Reading an antibody interface through successive mutations

The most distinctive feature of this site is a tryptophan, a broad aromatic side chain on a strand of the target, with a helix carrying both acidic and basic residues nearby. The target is a SnoaL-like domain-containing protein from Pseudomonadota, and the binder is an antibody Fv, a VH and a VL domain. Structures and binding changes alike are the output of computational models; nobody observed them in an experiment.

Target sequence: MGTPQKGRVAARDHVIKVFVGAVPNLKWEMISKPLVNKDGIAFQWHFSGTNTGAWSAETPATGKPLSFEGVSFVRIHKGKITYQGDYYDALGFNKQLGW
Starting binder: VH: QVQLQESGPGLVKPSETLSLTCTVSGGSVSSSDYYWGWIRQPPGKGLEWIGSILGRGLTFYNPSLKSRVTISVDTSKNQFSLKMNSMTAADTAVYYCARGKRPGSFHPGLLASYYFDYWGQGTLVTVSS VL: QSALTQPPSVSGAPGQRVAISCTGSSAINLELAAVHWYQQLPRTAPKLLIYGNDERPSGVPDRFSGSQSGTSASLVITGLQPEDEADYFCQSYDLINNEIVFGTGTKVTVL

Modelled complex:
Amino acid sequence: MGTPQKGRVAARDHVIKVFVGAVPNLKWEMISKPLVNKDGIAFQWHFSGTNTGAWSAETPATGKPLSFEGVSFVRIHKGKITYQGDYYDALGFNKQLGW
Amino acid sequence: QVQLQESGPGLVKPSETLSLTCTVSGGSVSSSDYYWGWIRQPPGKGLEWIGSILGRGLTFYNPSLKSRVTISVDTSKNQFSLKMNSMTAADTAVYYCARGKRPGSFHPGLLASYYFDYWGQGTLVTVSS
Amino acid sequence: QSALTQPPSVSGAPGQRVAISCTGSSAINLELAAVHWYQQLPRTAPKLLIYGNDERPSGVPDRFSGSQSGTSASLVITGLQPEDEADYFCQSYDLINNEIVFGTGTKVTVL
């Protein structure tokens, strides 16, 4: 069982841009009714797609499919995300890419 | 400078499918920085968001229209498109394409509070027999 | 259907101040989601006027200002000019339904 990936949200916009670049056909779908309160939103999601783009200059595309679930906790203020915690199976993610 | 131009038929028969295309110049339709949206306005009425797309496959749709709307991207032509099935007279409107820009960080599964900084000129679509 | 309510019309003489309200229902929390404003001149596409509650894009005169407090947002036009006669729409975001929502629109008439 993998450990939640809390700290990756602090890298915010550029981490998400890396995923959109690495998995150009990505689908990121809410699979639970979101919980919304005055401070933000929490929701379960499913990520899927094919790793056809490079992750970095040093980490090329694998060509392999990805399919995994996770949970996000997002605090929002004036339309801006002030906190984002994404929690997913990092070991399963790596295994799917052959890492 | 980003420019957007809608193209497609101005007249659609009831029950038929509307197909519109937005050509983007001065920017890339596949950019992870922007959502690309469709908004419509019935004559003399307000604006209604139809849906938006990020990259090639991450779509968000107005829940009231979702069952009959598809938005897609053609990266080779730098275009994004709207397909709307089962058109009725109530769908007569000016259809706009627009670029959505976020005010800060975003989550790709969550349509953050995007605003539309560039709009096409709009194209009137009339649904009439 | 829109859940952001605006007055249907406001009017003022040249040089006066007008204010346009934008009120969210309980389903739309304007404190979480920012409010944006668009000006639509007759027979033209909307143009971004204010974003992020109170930010002006380059080229928008400082006589246009926005604010947000509680369940309401406001667009204020000072020094009203004849060319300000237009429709004005607020826009925000419904977190529950993950959808973009436009306000009902306000026609500004310059007397």

Residues are numbered sequentially along each chain, and the prefixes H: and L: mark the binder's heavy and light chains; residues without a prefix belong to the target. The tryptophan is W28. In the starting model, H:H107 in CDR-H3 lay against W28, F43 and Q84 and hydrogen-bonded to S72 and D86. H:D33 in CDR-H1 paired with K17 on the helix, and H:R102 paired with D13. L:L32 in CDR-L1 covered K38, D39, G40 and I76. Each trial altered the best binder so far, called the reference, which changed only when a variant was predicted to be better.

Trial 1 combined the mutations H:S32→W, H:R56→M and H:G109→Y. The binder with these three was predicted to match the reference, which therefore stayed as it was. In CDR-H1, W32 packed on K17 and V20, where serine had made only slight contact. In CDR-H3, Y109 spread over W28, E29, M30 and F43. M56 in CDR-H2 lost a weak contact with P24, and H:H107 no longer packed on W28. The new aromatic contacts may have been offset by such losses.

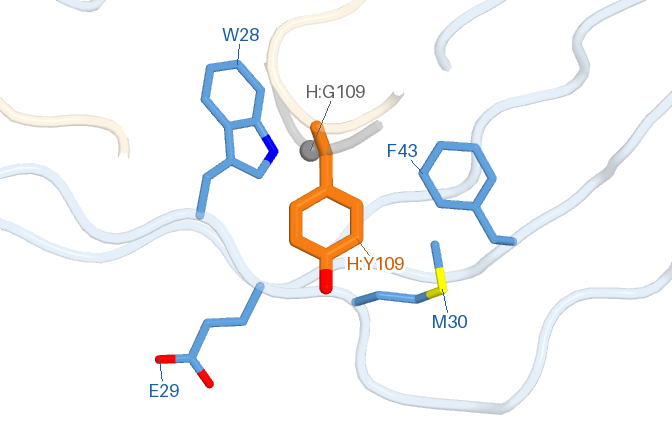
H:G109→Y beside the target's W28, E29, M30 and F43, with the old side chain in gray, the new one in orange and the target's residues in blue. Throughout, dashed lines are the polar contacts of just the one model drawn; a bond that most other predictions lack is treated as absent in the text.

Trial 2 combined H:L58→V, L:L32→W and L:I96→W. Binding of this binder to the target was predicted to drop, and the reference was kept. V58 in CDR-H2 still packed on L26. W32 in CDR-L1 kept its backbone hydrogen bond with G79 but no longer packed on D39 and G40, while W96 in CDR-L3 left V36 for K33. The larger light-chain side chains probably fitted less well than the aliphatic ones, though the trial cannot say which mutation cost most.

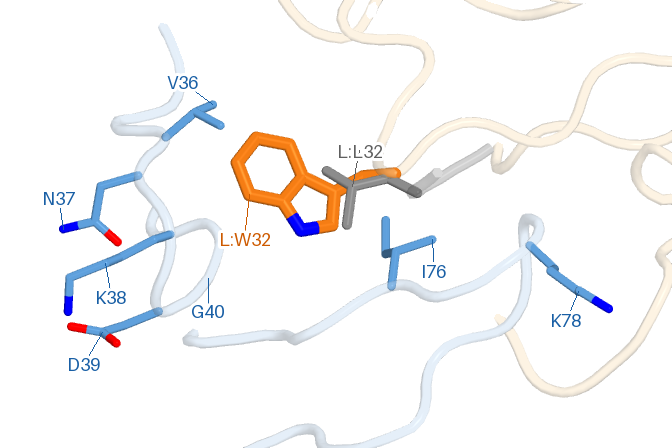
L:L32→W beside the target's V36, N37, K38, D39, G40, I76 and K78.

Trial 3 combined H:H107→E, H:P108→A and L:N53→W. Our model estimated that together they greatly diminished binding, so the reference stayed. H:H107 had been the hub around W28, and H:P108 had packed on I16 and W28; L:N53 in CDR-L2 had touched K78 only lightly. The model could not place the variant with confidence, so its new contacts cannot be read. One likely factor is that E107 put a negative charge near the target's acidic D86.

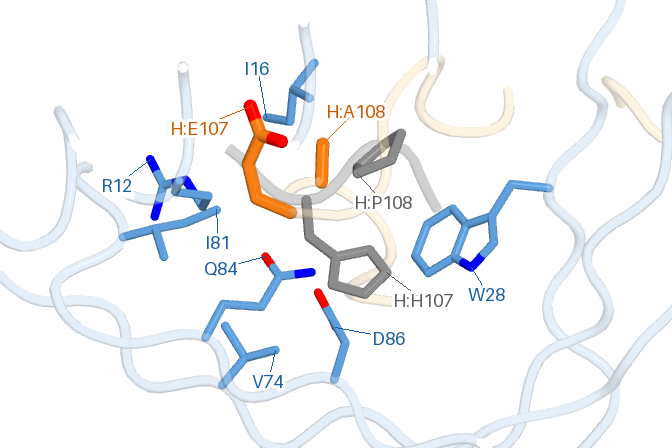
H:H107→E and H:P108→A near the target's R12, I16, W28, V74, I81, Q84 and D86.

Trial 4 combined H:S32→L and H:G57→S. Introducing the pair into the binder was predicted to increase its affinity for the target, and this variant became the new reference. L32 packed on K17 and V20, which serine had hardly reached. In CDR-H2, the S57 side chain hydrogen-bonded to the backbone of P24 and L26 and packed on N25, where glycine had no side chain to offer. H:S105 also gained a hydrogen bond to D13. Either mutation, or both, could account for the gain.

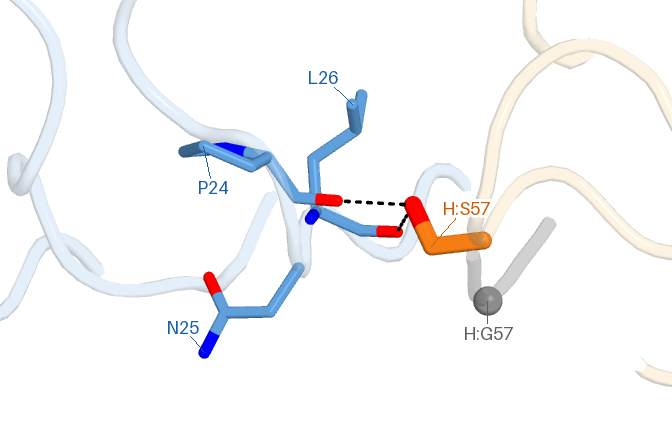
H:G57→S against the target's loop residues P24, N25 and L26.

Trial 5 combined H:F106→R and H:P108→I, both in CDR-H3. Carrying them, the binder was predicted to bind better than the reference, and it took over that role. F106 had packed on D13, I16 and K17; R106 was modelled packing on I16 alone. I108 held the same two partners as proline, I16 and W28. H:H107 gained packing on S72, while H:S105 lost its hydrogen bond to D13. The contact list does not explain the gain, although a positive side chain near the acidic D13 is plausibly favorable.

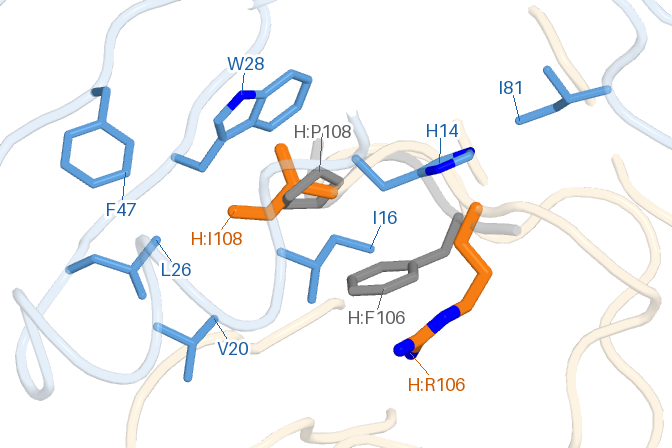
H:F106→R and H:P108→I near the target's H14, I16, V20, L26, W28, F47 and I81.

Trial 6 combined H:Y35→L, H:S57→G and H:R106→F. The binder with these was predicted to underperform the reference, which was retained. Position 35 in CDR-H1 had no steady target contact before or after. G57 lost the hydrogen bonds to the loop backbone and the packing on N25. F106 packed on D13 and I16, and its backbone hydrogen-bonded to D13. Loss of the serine's polar contacts is a reasonable explanation, but the return to phenylalanine may also have counted.

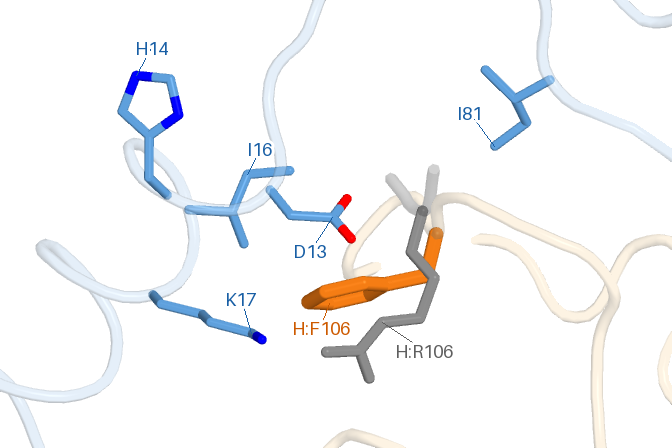
H:R106→F near the target's D13, H14, I16, K17 and I81.

Trial 7 combined H:L54→D and L:L32→Y. Binding of this binder to the target was predicted to drop sharply, and the reference did not change. H:L54, in CDR-H2, had only grazed I16. L:L32 had packed on D39, G40 and I76 and shared a backbone hydrogen bond with G79. The variant had no reliably modelled placement, so no new contacts can be described. Swapping a greasy leucine for a charged aspartate near I16 may have hurt, as may the bulkier, more polar tyrosine.

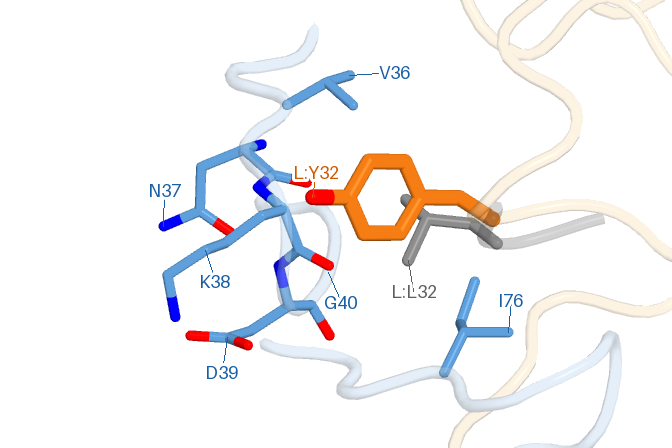
L:L32→Y, laid onto the earlier design's pose, near the target's V36, N37, K38, D39, G40 and I76.

Trial 8 combined H:S57→I and L:N53→Y. Our model estimated that the pair greatly diminished binding, leaving the reference in place. I57 packed on P24, but its hydrocarbon side chain could not replace the serine's hydrogen bonds to the backbone of P24 and L26. Y53 did pack on K78. Elsewhere, the H:D33 salt bridge with K17 disappeared, as did packing of H:H107 on F43 and H:S113 on G79. These wider losses probably matter as much as the local one.

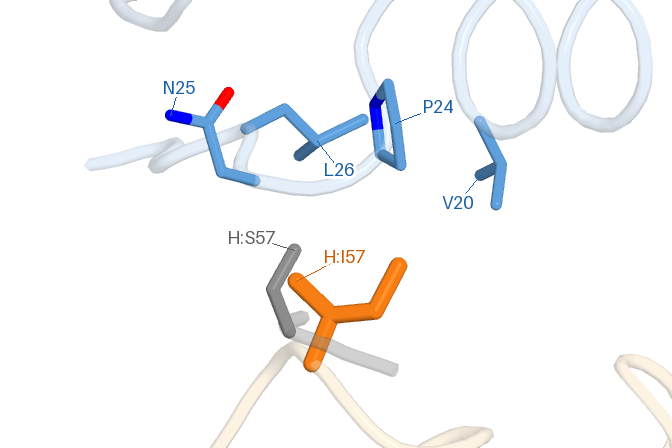
H:S57→I near the target's V20, P24, N25 and L26.

Trial 9 combined H:A112→L, H:Y114→V and L:E31→K. Introducing these mutations was predicted to increase the binder's affinity for the target, and the variant became the reference. In CDR-H3, L112 packed on I76, G79 and I81, whereas alanine had only brushed G79. V114, like the tyrosine before it, had no steady contact, and K31 in CDR-L1 stayed on the fringe of K78. H:R102 regained a salt bridge with D13. The added greasy surface of L112 is the clearest candidate for the gain, though not an isolated one.

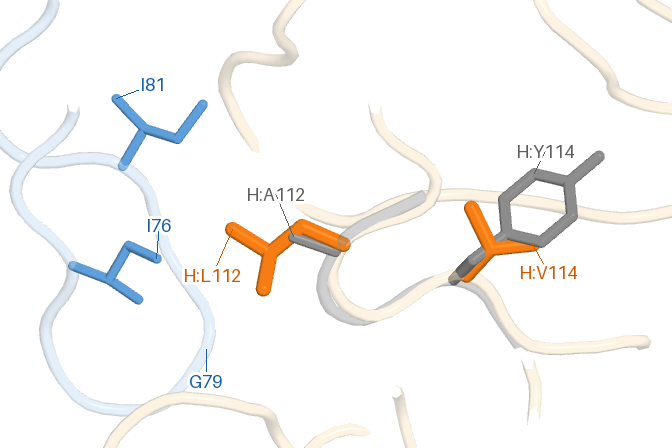
H:A112→L and H:Y114→V near the target's I76, G79 and I81.

Trial 10 combined H:P103→D and H:R106→L. Carrying them, the binder was predicted to bind worse than the reference, which was kept. D103 exchanged packing on K80 for a salt bridge with it. At the other site, R106 in the reference had a salt bridge with D13 and packed on I16; L106 packed on both, with a hydrogen bond from its backbone to D13. H:S105 lost its packing on V9 and H:H107 its hydrogen bond to S72. Losing the charge pair with D13 probably contributed.

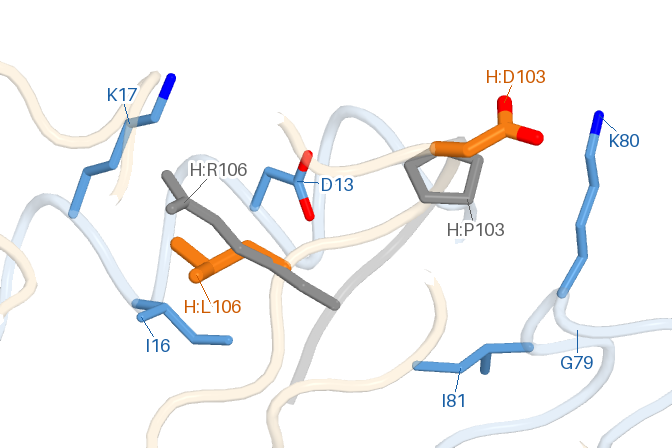
H:R106→L and H:P103→D near the target's D13, I16, K17, G79, K80 and I81.

Trial 11 combined H:H107→D and L:K31→E. The binder with both was predicted to underperform the reference, and nothing was carried forward. D107 retained only a hydrogen bond from its backbone to Q84, in place of histidine's packing on W28, F43, S72 and Q84 and its hydrogen bonds to S72 and D86. The smaller, acidic side chain suits this aromatic and partly acidic pocket poorly, it seems. E31 touched K78 as slightly as lysine had. H:R106 also lost its salt bridge with D13.

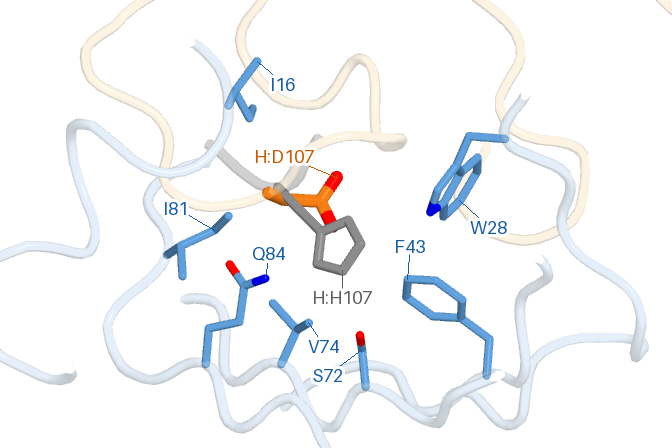
H:H107→D near the target's I16, W28, F43, S72, V74, I81 and Q84.

Trial 12 combined H:L32→W and L:K31→W. Binding of this binder to the target was predicted to drop sharply, so the reference stood. H:L32 had packed on K17 and V20; W32 made no steady contact. L:W31 packed on K38. The whole modelled pose shifted, and the salt bridges from H:D33 to K17 and from H:R106 to D13 were lost. The bulk of two tryptophans may have forced the shift, but the trial cannot apportion blame.

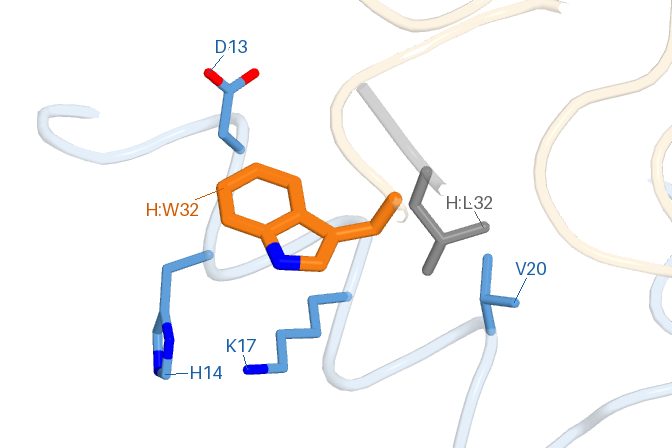
H:L32→W near the target's D13, H14, K17 and V20.

Trial 13 combined H:L112→A and H:S113→G. Our model estimated that the two diminished binding, and the reference remained. A112 only skimmed I76 and G79, where leucine had packed on I76, G79 and I81. G113 lost the serine side chain's hydrogen bond to the backbone of G79 and most of its packing there. Less greasy contact and one fewer polar contact both fit the result.

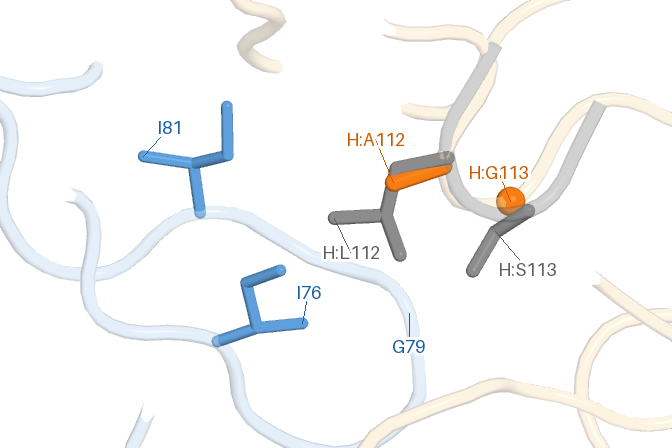
H:L112→A and H:S113→G near the target's I76, G79 and I81.

Trial 14 combined H:P103→D, H:I108→M and L:N97→E. Introducing them was predicted to leave the binder's affinity for the target about unchanged, so the reference was not replaced. D103 formed a salt bridge with K80, E97 in CDR-L3 formed one with K33, and M108 packed on F19 and F47 as well as I16 and W28. The contacts do not show why these additions brought no predicted gain.

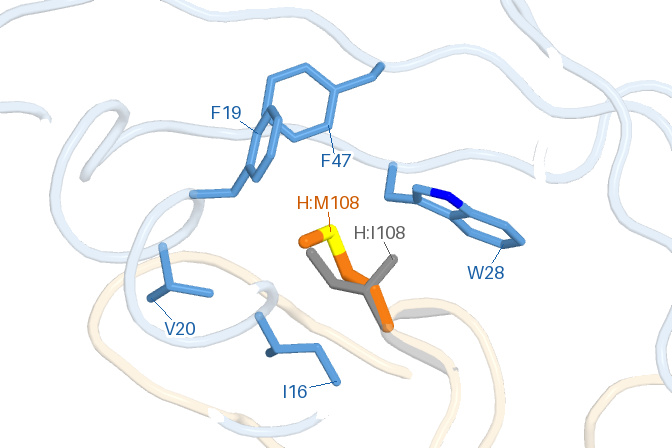
H:I108→M near the target's I16, F19, V20, W28 and F47.

Trial 15 combined H:L58→W and H:L112→W. Carrying both, the binder was predicted to bind far worse than the reference, which was retained. W58 packed on L26 and added W28; W112 packed on I41, I76 and I81 but left G79. Meanwhile H:D33 lost its salt bridge with K17, and H:S57 lost its packing on N25 and its hydrogen bond to the L26 backbone. The oversized side chains probably disturbed neighboring contacts.

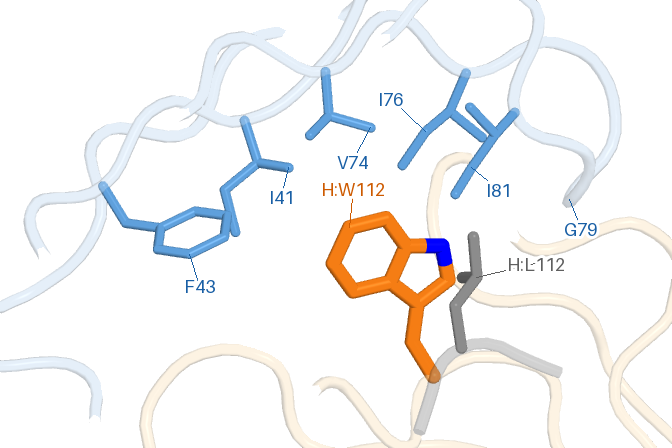
H:L112→W near the target's I41, F43, V74, I76, G79 and I81.

Trial 16 combined H:S57→G, H:R106→F and L:N97→L. The binder with these was predicted to underperform the reference, so none was kept. G57 barely met P24 and L26, losing the serine's hydrogen bonds. F106 packed on D13 and I16 but gave up arginine's salt bridge with D13. Position L:97 made no steady contact either way. The lost polar and charged contacts are the likeliest reason.

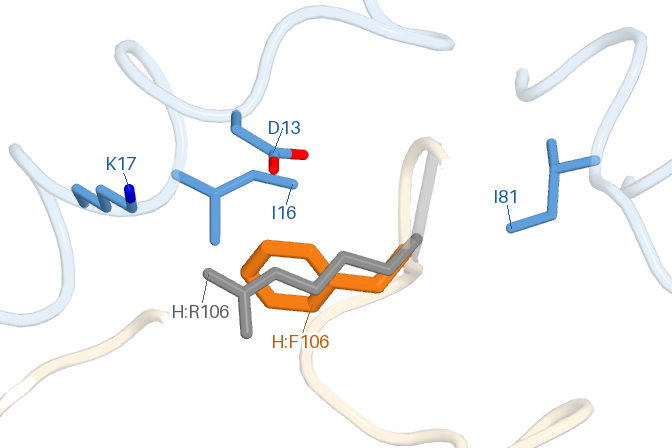
H:R106→F near the target's D13, I16, K17 and I81.

Trial 17 combined H:L112→S and L:L95→M. Binding of this binder to the target was predicted to drop, and the reference was unchanged. S112 hardly met I76 and G79, a poor exchange for leucine's packing. M95 in CDR-L3 moved from V36 and I41 to I76. A small polar side chain at 112 probably wastes the greasy surface there, but the methionine may share responsibility.

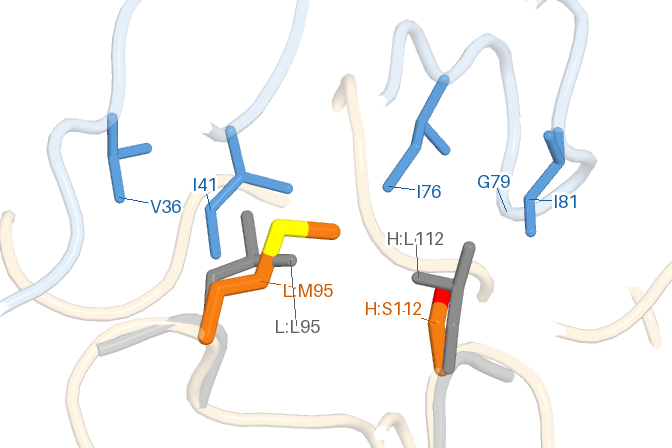
L:L95→M and H:L112→S near the target's V36, I41, I76, G79 and I81.

Trial 18 combined H:D33→V, H:R106→M and H:S113→A. Our model estimated that the three diminished binding, leaving the reference as it was. V33 made no steady contact, ending the aspartate's salt bridge with K17, though also its unfavorable closeness to D13. M106 still packed on I16, and its backbone hydrogen-bonded to D13, but the arginine's salt bridge was gone. A113 packed on G79 without the serine's hydrogen bond. Losing two charge pairs plausibly outweighed the new light-chain contacts with N37, K38 and G40.

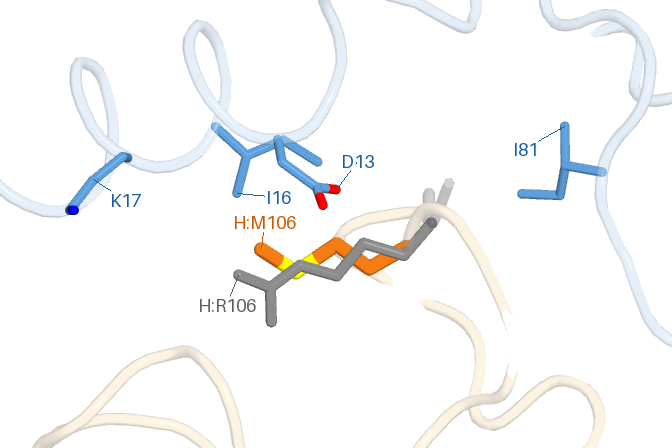
H:R106→M near the target's D13, I16, K17 and I81.

The best binder by prediction was therefore the one from trial 9, which joined the mutations of trials 4, 5 and 9 and was predicted to bind far better than the start.

Final binder: VH: QVQLQESGPGLVKPSETLSLTCTVSGGSVSSLDYYWGWIRQPPGKGLEWIGSILGRSLTFYNPSLKSRVTISVDTSKNQFSLKMNSMTAADTAVYYCARGKRPGSRHIGLLLSVYFDYWGQGTLVTVSS VL: QSALTQPPSVSGAPGQRVAISCTGSSAINLKLAAVHWYQQLPRTAPKLLIYGNDERPSGVPDRFSGSQSGTSASLVITGLQPEDEADYFCQSYDLINNEIVFGTGTKVTVL

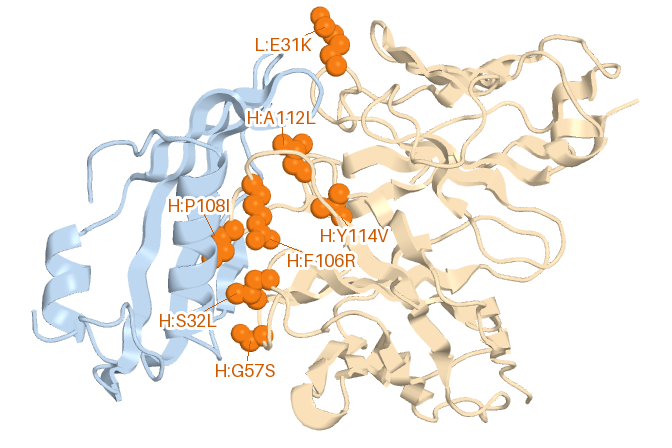
The whole final complex, with the target in pale blue, the binder in pale orange and the side chains that differ from the start as orange spheres.

What does this target want from a binder? Every trial combined mutations, so these lessons are what the predictions favor, not isolated effects. Around W28, they favor histidine at H:107, which both packs and hydrogen-bonds; both acidic replacements came in weaker variants. Next to it, H:108 seems to accept isoleucine or methionine. Facing the helix, they favor arginine at H:106 near D13, since phenylalanine, leucine and methionine all accompanied losses, and aspartate at H:33 near K17. Leucine at H:32 suits K17 and V20, whereas tryptophan there gave no gain in one background and accompanied a large loss in another.

At the P24 to L26 loop, a small hydroxyl side chain at H:57 is favored over glycine or isoleucine. Against I76, G79 and I81, leucine at H:112 is favored: alanine and serine offer too little, and tryptophan may be too much. Serine at H:113 adds a hydrogen bond to the backbone of G79. On the light chain, leucine at L:32 looks preferable to tryptophan or tyrosine. The things to avoid are acids near D86, the loss of charge pairs on the helix, and bulk added where a leucine already fits. New contacts alone are no guarantee, as trials 1 and 14 showed.